The starting design is a 126-residue nanobody against the S4 RNA-binding domain of ribosomal small subunit pseudouridine synthase A from Vibrio parahaemolyticus serotype O3:K6. All structures and binding outcomes here are computational predictions, not assay results.

Target sequence: MRLDKYLCDALGATRKQATKIIKSGEVLVDGEVQKSGSFKVPEGGVVEWDGREVGAPGPRYIMLYKP

Starting design: EVQLLESGGGLVQAGDSLRLSCAASGRTSIIFGIGWFRQAPGKEREFVAAIDLIDGSTYYADSVKGRFTISRDNAKNTVYLQMNSLKPEDTAIYYCAALGIGGDDDEGDQENYSYWGQGTQVTVSS

The predicted pose of the binder on its target:
Amino acid sequence: MRLDKYLCDALGATRKQATKIIKSGEVLVDGEVQKSGSFKVPEGGVVEWDGREVGAPGPRYIMLYKP
Amino acid sequence: EVQLLESGGGLVQAGDSLRLSCAASGRTSIIFGIGWFRQAPGKEREFVAAIDLIDGSTYYADSVKGRFTISRDNAKNTVYLQMNSLKPEDTAIYYCAALGIGGDDDEGDQENYSYWGQGTQVTVSS
């Protein structure tokens, strides 16, 4: 998944906002600063912003619900 | 945290010009837009103009189109509101405000703005 879409899903940010956040240098993927919104987040990759981990991609888990 | 500081207000005559400045400091990497709002005595705060700090798009209330111009200086984290052909009905306290995360579909909606300056008075005499 693209890093910019990852942040849109995790933060509720717009695409433009996510790109600006990434370019500020405050986003880490697996401990490395990433400044490109097109960077592909690895499966199981850890994304951090502002010193904390930001969430997993969302809607796939809704499809797996079971009562 | 984000701080916003307005300047440039004052007393002028109808037909005159003023330029307001909004200087941003602090965590400016999370500021995605700057809007100007104004509040006249006894009235609700209303939208004046906004600029998208990512792509430079500008937005204006109908009452100020053609008279006011919003612009930015990226090097100084400062947004300007050039106000030309001022009218007595432009008299108000002018506030700058910064857009927060999400909610950028309506730059004119003050609920989308997370950070606000203290305001600067503009008075236009006839």
């Amino acid at each position: 998944m693209r890093l910019d879409k990852y942040l849109c899903d995790a933060l509720g940010a717009t695409r433009k906002q996510a790109t600006k956040i990434i370019k500020s240098g405050e986003v880490l993927v697996d401990g490395e600063v990433q400044k490109s919104g097109s960077f592909k987040v690895p499966e199981g990759g850890v994304v951090e912003w502002d010193g904390r981990e930001v969430g997993a991609p969302g809607p796939r888990y809704i499809m797996l619900y079971k009562p | 945290e984000v701080q916003l500081l307005e300047s440039g207000g004052g007393l002028v005559q109808a037909g005159d010009s003023l330029r307001l400045s909004c200087a941003a400091s602090g965590r400016t990497s999370i500021i995605f837009g700057i809007g100007w709002f104004r509040q006249a005595p006894g009235k609700e705060r209303e939208f004046v103009a906004a600029i998208d700090l990512i792509d430079g798009s500008t937005y204006y209330a109908d009452s100020v189109k053609g008279r006011f111009t919003i612009s930015r200086d990226n090097a100084k984290n400062t947004v300007y509101l050039q106000m030309n052909s001022l009218k007595p009905e432009d008299t108000a306290i002018y506030y700058c405000a910064a857009l927060g995360i999400g909610g950028d579909d309506d730059e004119g909606d003050q609920e989308n703005y997370s950070y606000w300056g203290q305001g600067t008075q503009v008075t236009v005499s006839s």

Numbering runs sequentially along each chain, not by an antibody scheme. All three binder CDR loops meet the target. In CDR1, Arg27 forms a salt bridge with target Asp50, and Phe32 rests on a target helix at Gln17, Lys20 and Ile21. In CDR2, Asp52 and Asp55 pair with target Lys16, while Ile54 lies against Lys16 and Lys20. In CDR3, Ile101 nestles among target loop residues Gly12, Ala13 and Trp49. The backbones of binder Gly100 and Gly102 hydrogen-bond to target Gln17, and binder Asp104 to target Thr14.

Each candidate mutates the parent, the best design so far, and is compared with it.

## Candidate 1

S29H/I31W/I54E is predicted to weaken binding. In the parent, Ser29 grazes target Glu26 and Ile31 has no steady partner. The mutant cannot be placed reliably, so the cost could lie in either bulkier CDR1 residue or in losing Ile54's nonpolar contact with the target lysines.

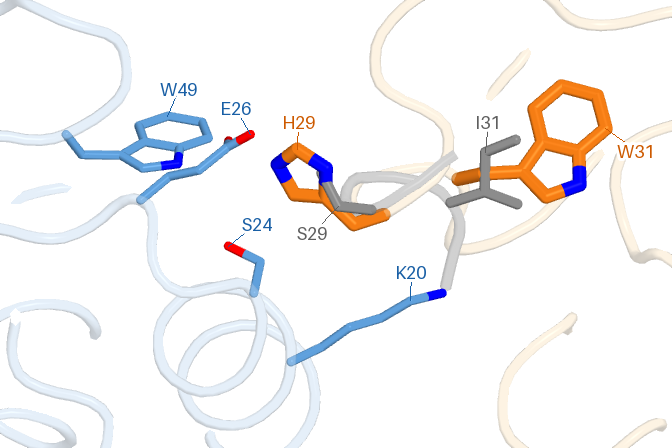
S29H and I31W near target Lys20, Ser24, Glu26 and Trp49, with old side chains gray, new ones orange and target residues blue. Throughout, dashed lines are the polar contacts of just the one model drawn; the text counts only contacts that most of the models share.

## Candidate 2

I30R/D52N/G100L leaves predicted binding about the same, and the parent stays. It adds charge near target Trp49, removes an acid paired with target Lys16 and enlarges a glycine bonded to target Gln17. The new pose is uncertain, and opposing effects could be cancelling.

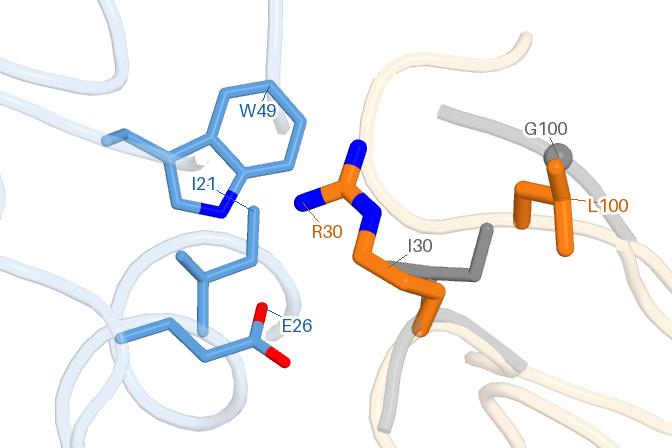
I30R and G100L laid onto the parent's pose, with target Ile21, Glu26 and Trp49.

## Candidate 3

R27K/G100T/I101V is predicted to weaken binding. Lysine keeps the charge facing target Asp50 but has less reach, threonine restricts a flexible backbone, and valine offers less surface to target Trp49. Without a dependable pose, no single cause stands out.

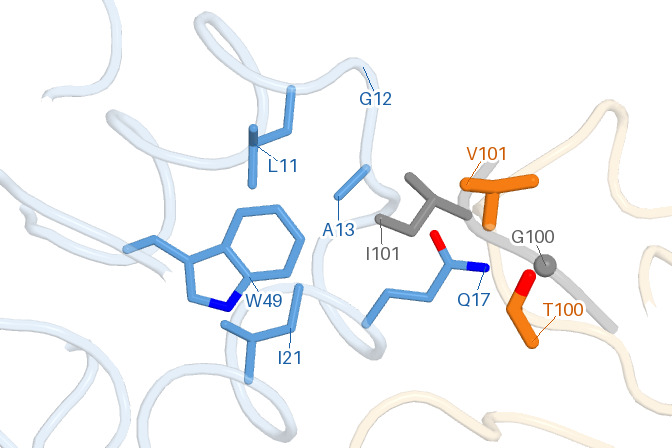
I101V and G100T overlaid on the parent's pose, near target Ala13, Gln17, Ile21 and Trp49.

## Candidate 4

On its own, R27E is predicted to weaken binding. The new contacts are unresolved, but an acid replacing the partner of target Asp50 plausibly turns attraction into repulsion.

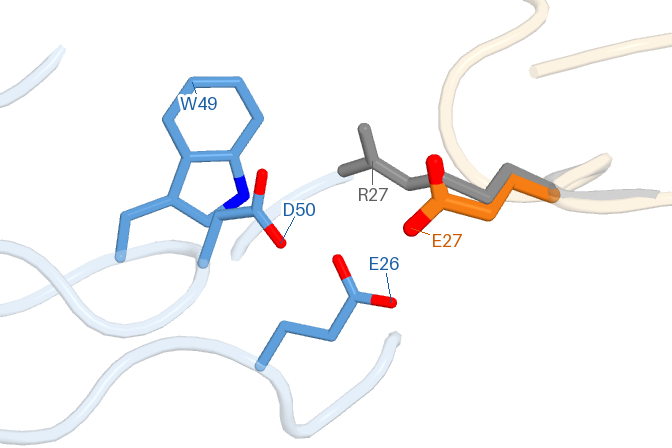
R27E laid onto the parent's pose, beside target Glu26, Trp49 and Asp50.

## Candidate 5

The CDR1 mutation F32H is predicted to weaken binding. Phenylalanine covers target Ile21 and neighbouring Gln17 and Lys20. The smaller, more polar histidine probably suits that surface less well, though its placement is uncertain.

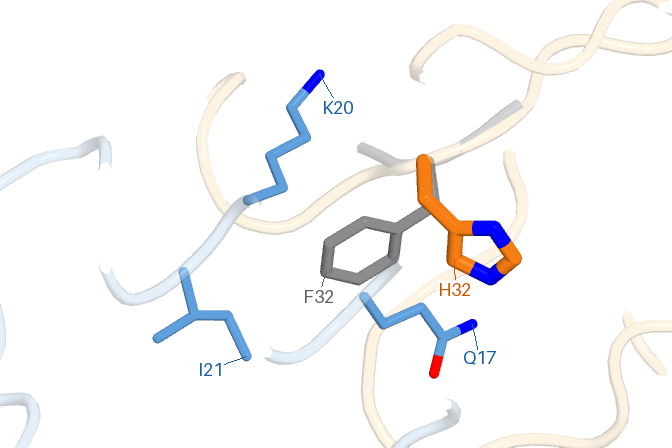
F32H overlaid on the parent's pose, against target Gln17, Lys20 and Ile21.

## Candidate 6

With L53I/I54L/D104N, predicted binding is essentially unchanged, so the parent is retained. Binder position 53 loses its faint contact with target Lys20, while Leu54 keeps Lys20 but leaves Lys16. Asn104 lets go of target Thr14, and binder Asp105 takes over the hydrogen bond, which may compensate.

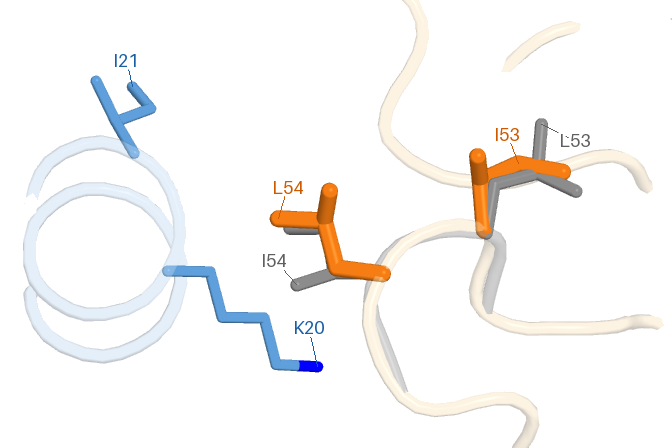
I54L and L53I near target Lys20 and Ile21, with the parent laid onto the new pose.

## Candidate 7

In CDR3, I101V/G102P/D104N is predicted to weaken binding. It trims the side chain against target Trp49, alters the partner of target Thr14 and puts proline where the backbone bonds to target Gln17. Proline's rigidity and missing amide hydrogen could matter, but no clear pose emerges and its effect is not isolated.

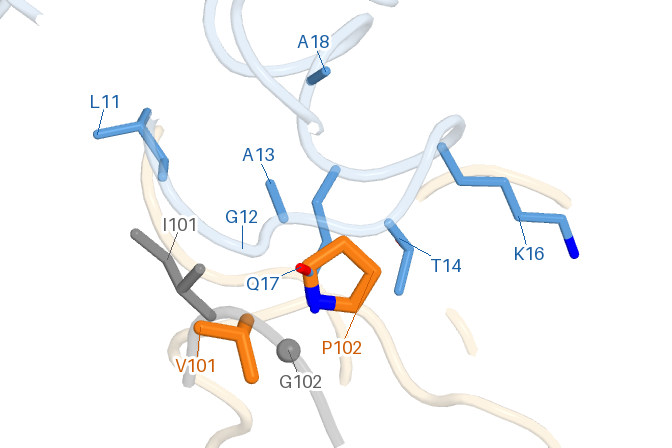
G102P and I101V laid onto the parent's pose, near target Gly12, Ala13, Thr14 and Gln17.

## Candidate 8

F32D/L53E/D55N is predicted to weaken binding. Acids replace hydrophobic residues near target Lys20, and binder position 55 loses the charge that paired with target Lys16. The arrangement is unresolved, though a cost from losing the Phe32 ring would agree with F32H.

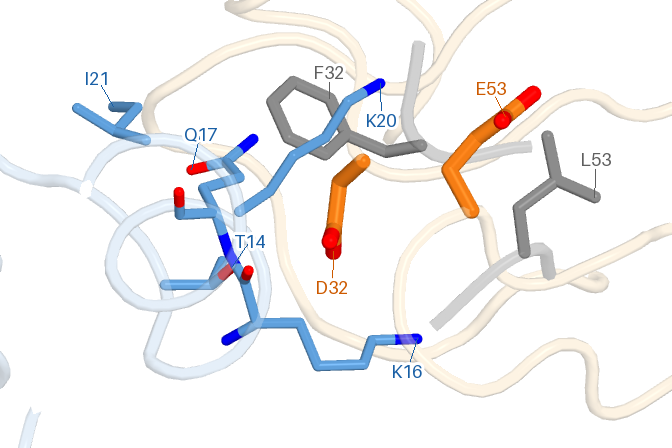
F32D and L53E with target Lys16, Gln17, Lys20 and Ile21.

## Candidate 9

I54Y is predicted to strengthen binding greatly, and this design becomes the parent. Where isoleucine met target Lys16 and Lys20, tyrosine lies across Lys20, Ile21, Ser24 and Glu26 and hydrogen-bonds to Glu26. A broad ring with a polar tip appears well suited to this hydrophobic patch with its polar rim. Elsewhere, binder Gly103 gains a backbone hydrogen bond to target Gln17, and binder Asp105 a salt bridge with target Lys16.

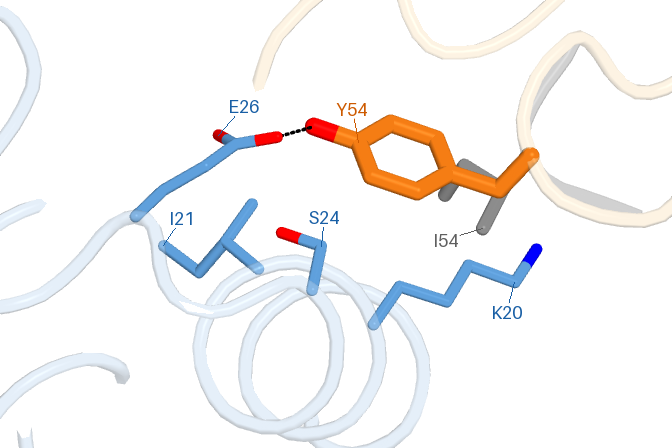
I54Y with target Lys20, Ile21, Ser24 and Glu26, the old binder laid onto the new pose.

## Candidate 10

I30S/G103S/D104Y is predicted to weaken binding sharply. In this parent, Ile30 leans on target Trp49, Gly103 bonds to target Gln17, and Asp104 only skims target Thr14. Lost hydrophobic contact or a distorted CDR3 could be responsible, but the mutant's pose is too uncertain to tell.

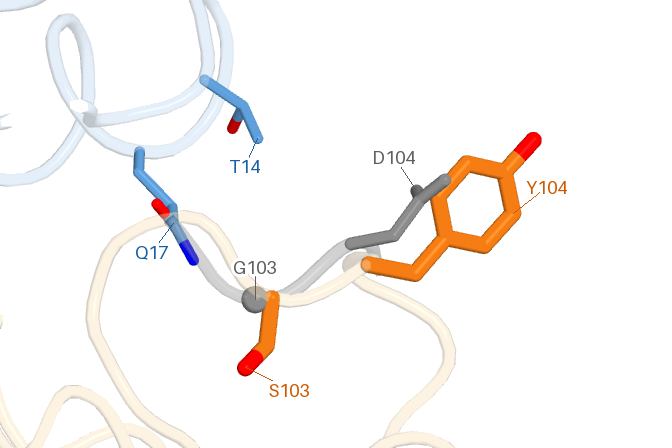
G103S and D104Y beside target Thr14 and Gln17.

## Candidate 11

I30R alone is predicted to weaken binding. Arginine preserves isoleucine's contact with target Trp49 and adds a salt bridge to target Asp50, so the contacts do not explain the loss. An extra charge pair is no guarantee of improvement.

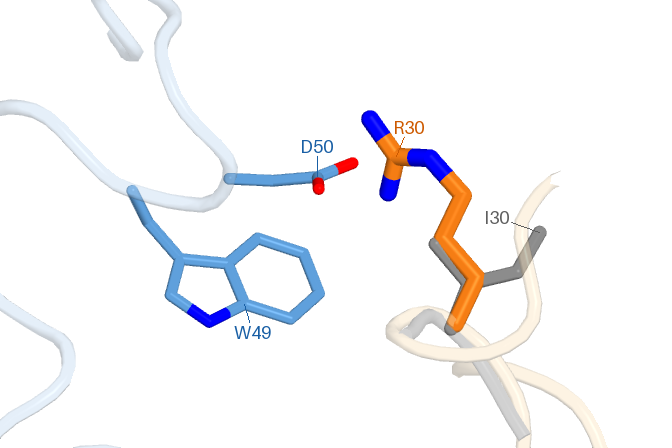
I30R beside target Trp49 and Asp50.

## Candidate 12

R27S/F32L/G102A is predicted to weaken binding substantially. Serine gives up the salt bridge to target Asp50, along with a like-charge contact with target Arg52. Leucine removes the ring over target Gln17 and Ile21, and alanine may constrain the backbone that bonds to Gln17. Any could contribute, and the new contacts cannot be assigned.

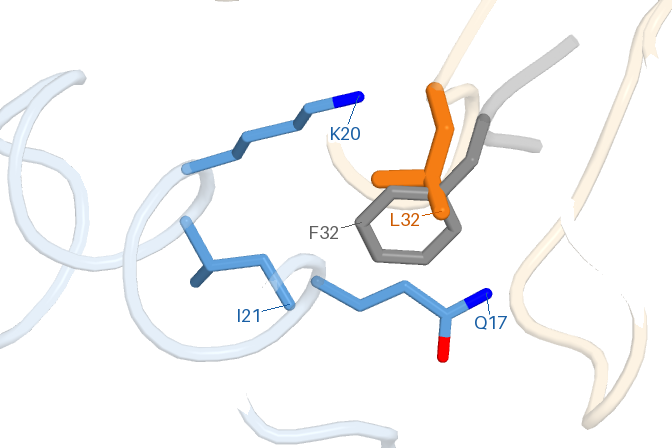
F32L against target Gln17, Lys20 and Ile21.

## Candidate 13

The single mutation G100N is predicted to weaken binding greatly. The parent's glycine bonds to target Gln17 through its backbone, whereas the mutant has no well-defined placement. Asparagine's polar side chain might favor another loop shape, but the contacts do not establish why it fares so poorly.

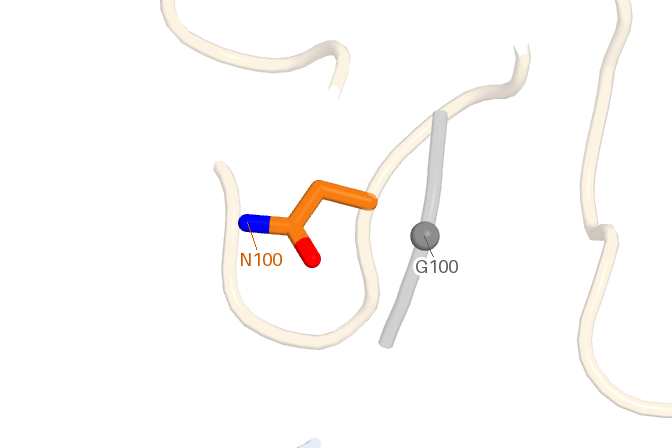
G100N, with no target residue close enough to be drawn.

## Candidate 14

I30R/D52E/G100L is predicted to strengthen binding, and all three mutations carry forward. Arg30 stays against target Trp49 and hydrogen-bonds to the backbone of target Leu11. Glu52 keeps the salt bridge that Asp52 makes in the parent, by now with target Lys20. Leu100 loses the backbone bond to target Gln17, so neither that bond nor glycine appears essential here.

Binder Ser29 settles against target Trp49 and Asp50, and Phe32 trades target Ile21 for Lys20. Binder Tyr54 leaves Lys20, and Arg27 no longer rests on target Arg52. Since I30R alone is unfavorable, the gain seems to depend on one or both of its companions.

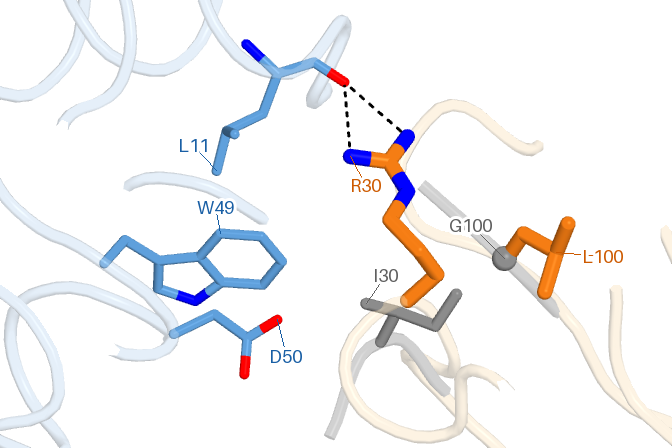
I30R and G100L with target Leu11, Trp49 and Asp50.

## Candidate 15

I101L is predicted to weaken binding severely. Isoleucine fits among target Leu11, Ala13, Ile21 and Trp49, while leucine reaches only Trp49, and binder Asp105 also loses its hold on target Thr14. The two side chains are isomers, so this pocket appears to select for shape as well as hydrophobicity.

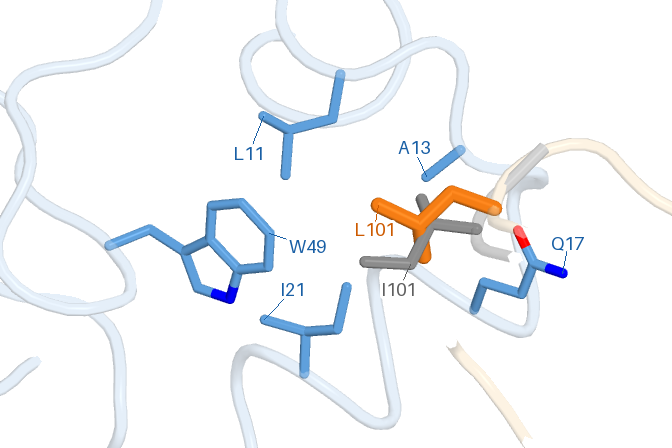
I101L among target Leu11, Ala13, Gln17, Ile21 and Trp49.

## Candidate 16

G33L/D109S/S114A is predicted to strengthen binding and gives the next parent. None of these positions steadily contacts the target before or after. Binder Asp105 gains a hydrogen bond to target Gln17 while losing close packing against Thr14 and Lys16. An indirect effect on loop shape is possible, but the contacts leave the gain unexplained.

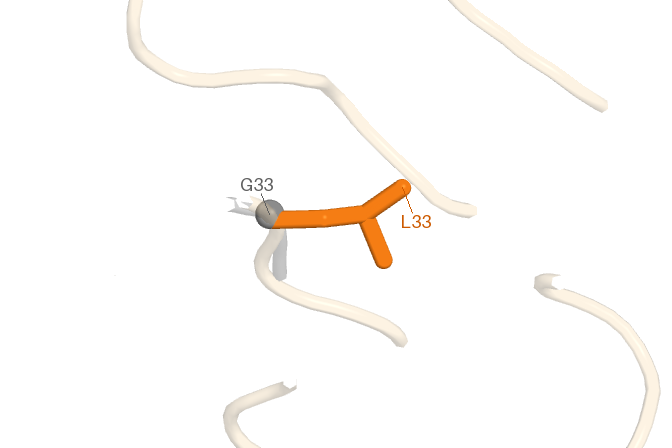
G33L, with no target residue near enough to show.

## Candidate 17

R30M/E52N/Y54I is predicted to weaken binding greatly. Met30 loses target Leu11 and Trp49, and Asn52 merely brushes its former salt-bridge partner, target Lys20. Ile54 touches target Lys20 and Ile21 but gives up Ser24, Glu26 and the hydrogen bond that tyrosine now makes to Trp49. Binder Ser29 and Ile101 also slip from target Trp49 and Ile21, respectively. The result fits the earlier benefit of Tyr54, though the other mutations may share the cost.

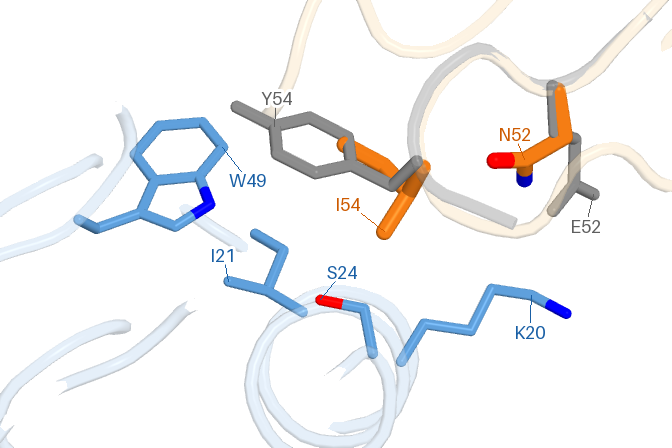
Y54I and E52N with target Lys20, Ile21, Ser24 and Trp49, the parent laid onto the new pose.

## The resulting design

The best design is candidate 16, carrying I30R/G33L/D52E/I54Y/G100L/D109S/S114A. It is predicted to bind far more strongly than the start, with moderate confidence in the modelled interface.

Final design: EVQLLESGGGLVQAGDSLRLSCAASGRTSRIFLIGWFRQAPGKEREFVAAIELYDGSTYYADSVKGRFTISRDNAKNTVYLQMNSLKPEDTAIYYCAALLIGGDDDEGSQENYAYWGQGTQVTVSS

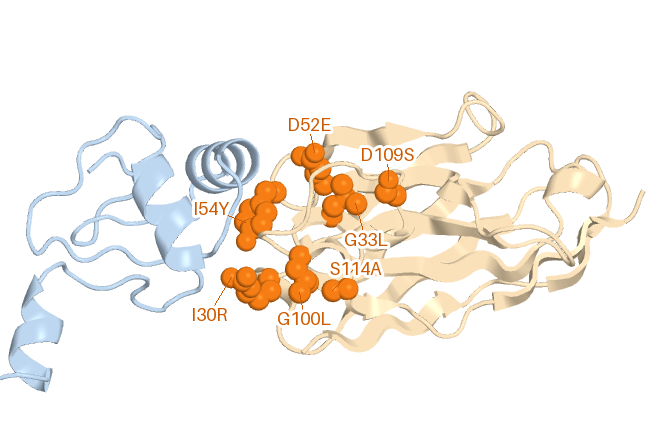
The whole final complex, with the target pale blue, the binder pale orange and side chains that differ from the start as orange spheres.

The predictions favor a binder that covers the target's helix face and neighbouring Trp49 with well-fitted hydrophobic side chains. Single mutations give the clearest support to Tyr54 across target Ile21, Ser24 and Glu26, Ile101 among target Ala13, Ile21 and Trp49, and Phe32 over target Gln17 and Lys20.

Around that core, the favored design has acids at binder positions 52 and 55 for target Lys20, glycines at 102 and 103 offering backbone to target Gln17, and Asp105 bonding to target Thr14 and Gln17. Binder Ser29 and Arg30 both meet target Trp49 and hydrogen-bond to Asp50 and the Leu11 backbone, respectively. Support for these choices comes from modelled contacts and combined mutations, so it is less direct.

The predictions argue against leucine at binder position 101, histidine at 32, asparagine at 100 and, in the starting pose, glutamate at 27. They favor Arg30 only as tried alongside Glu52 and Leu100, so those three are best carried together.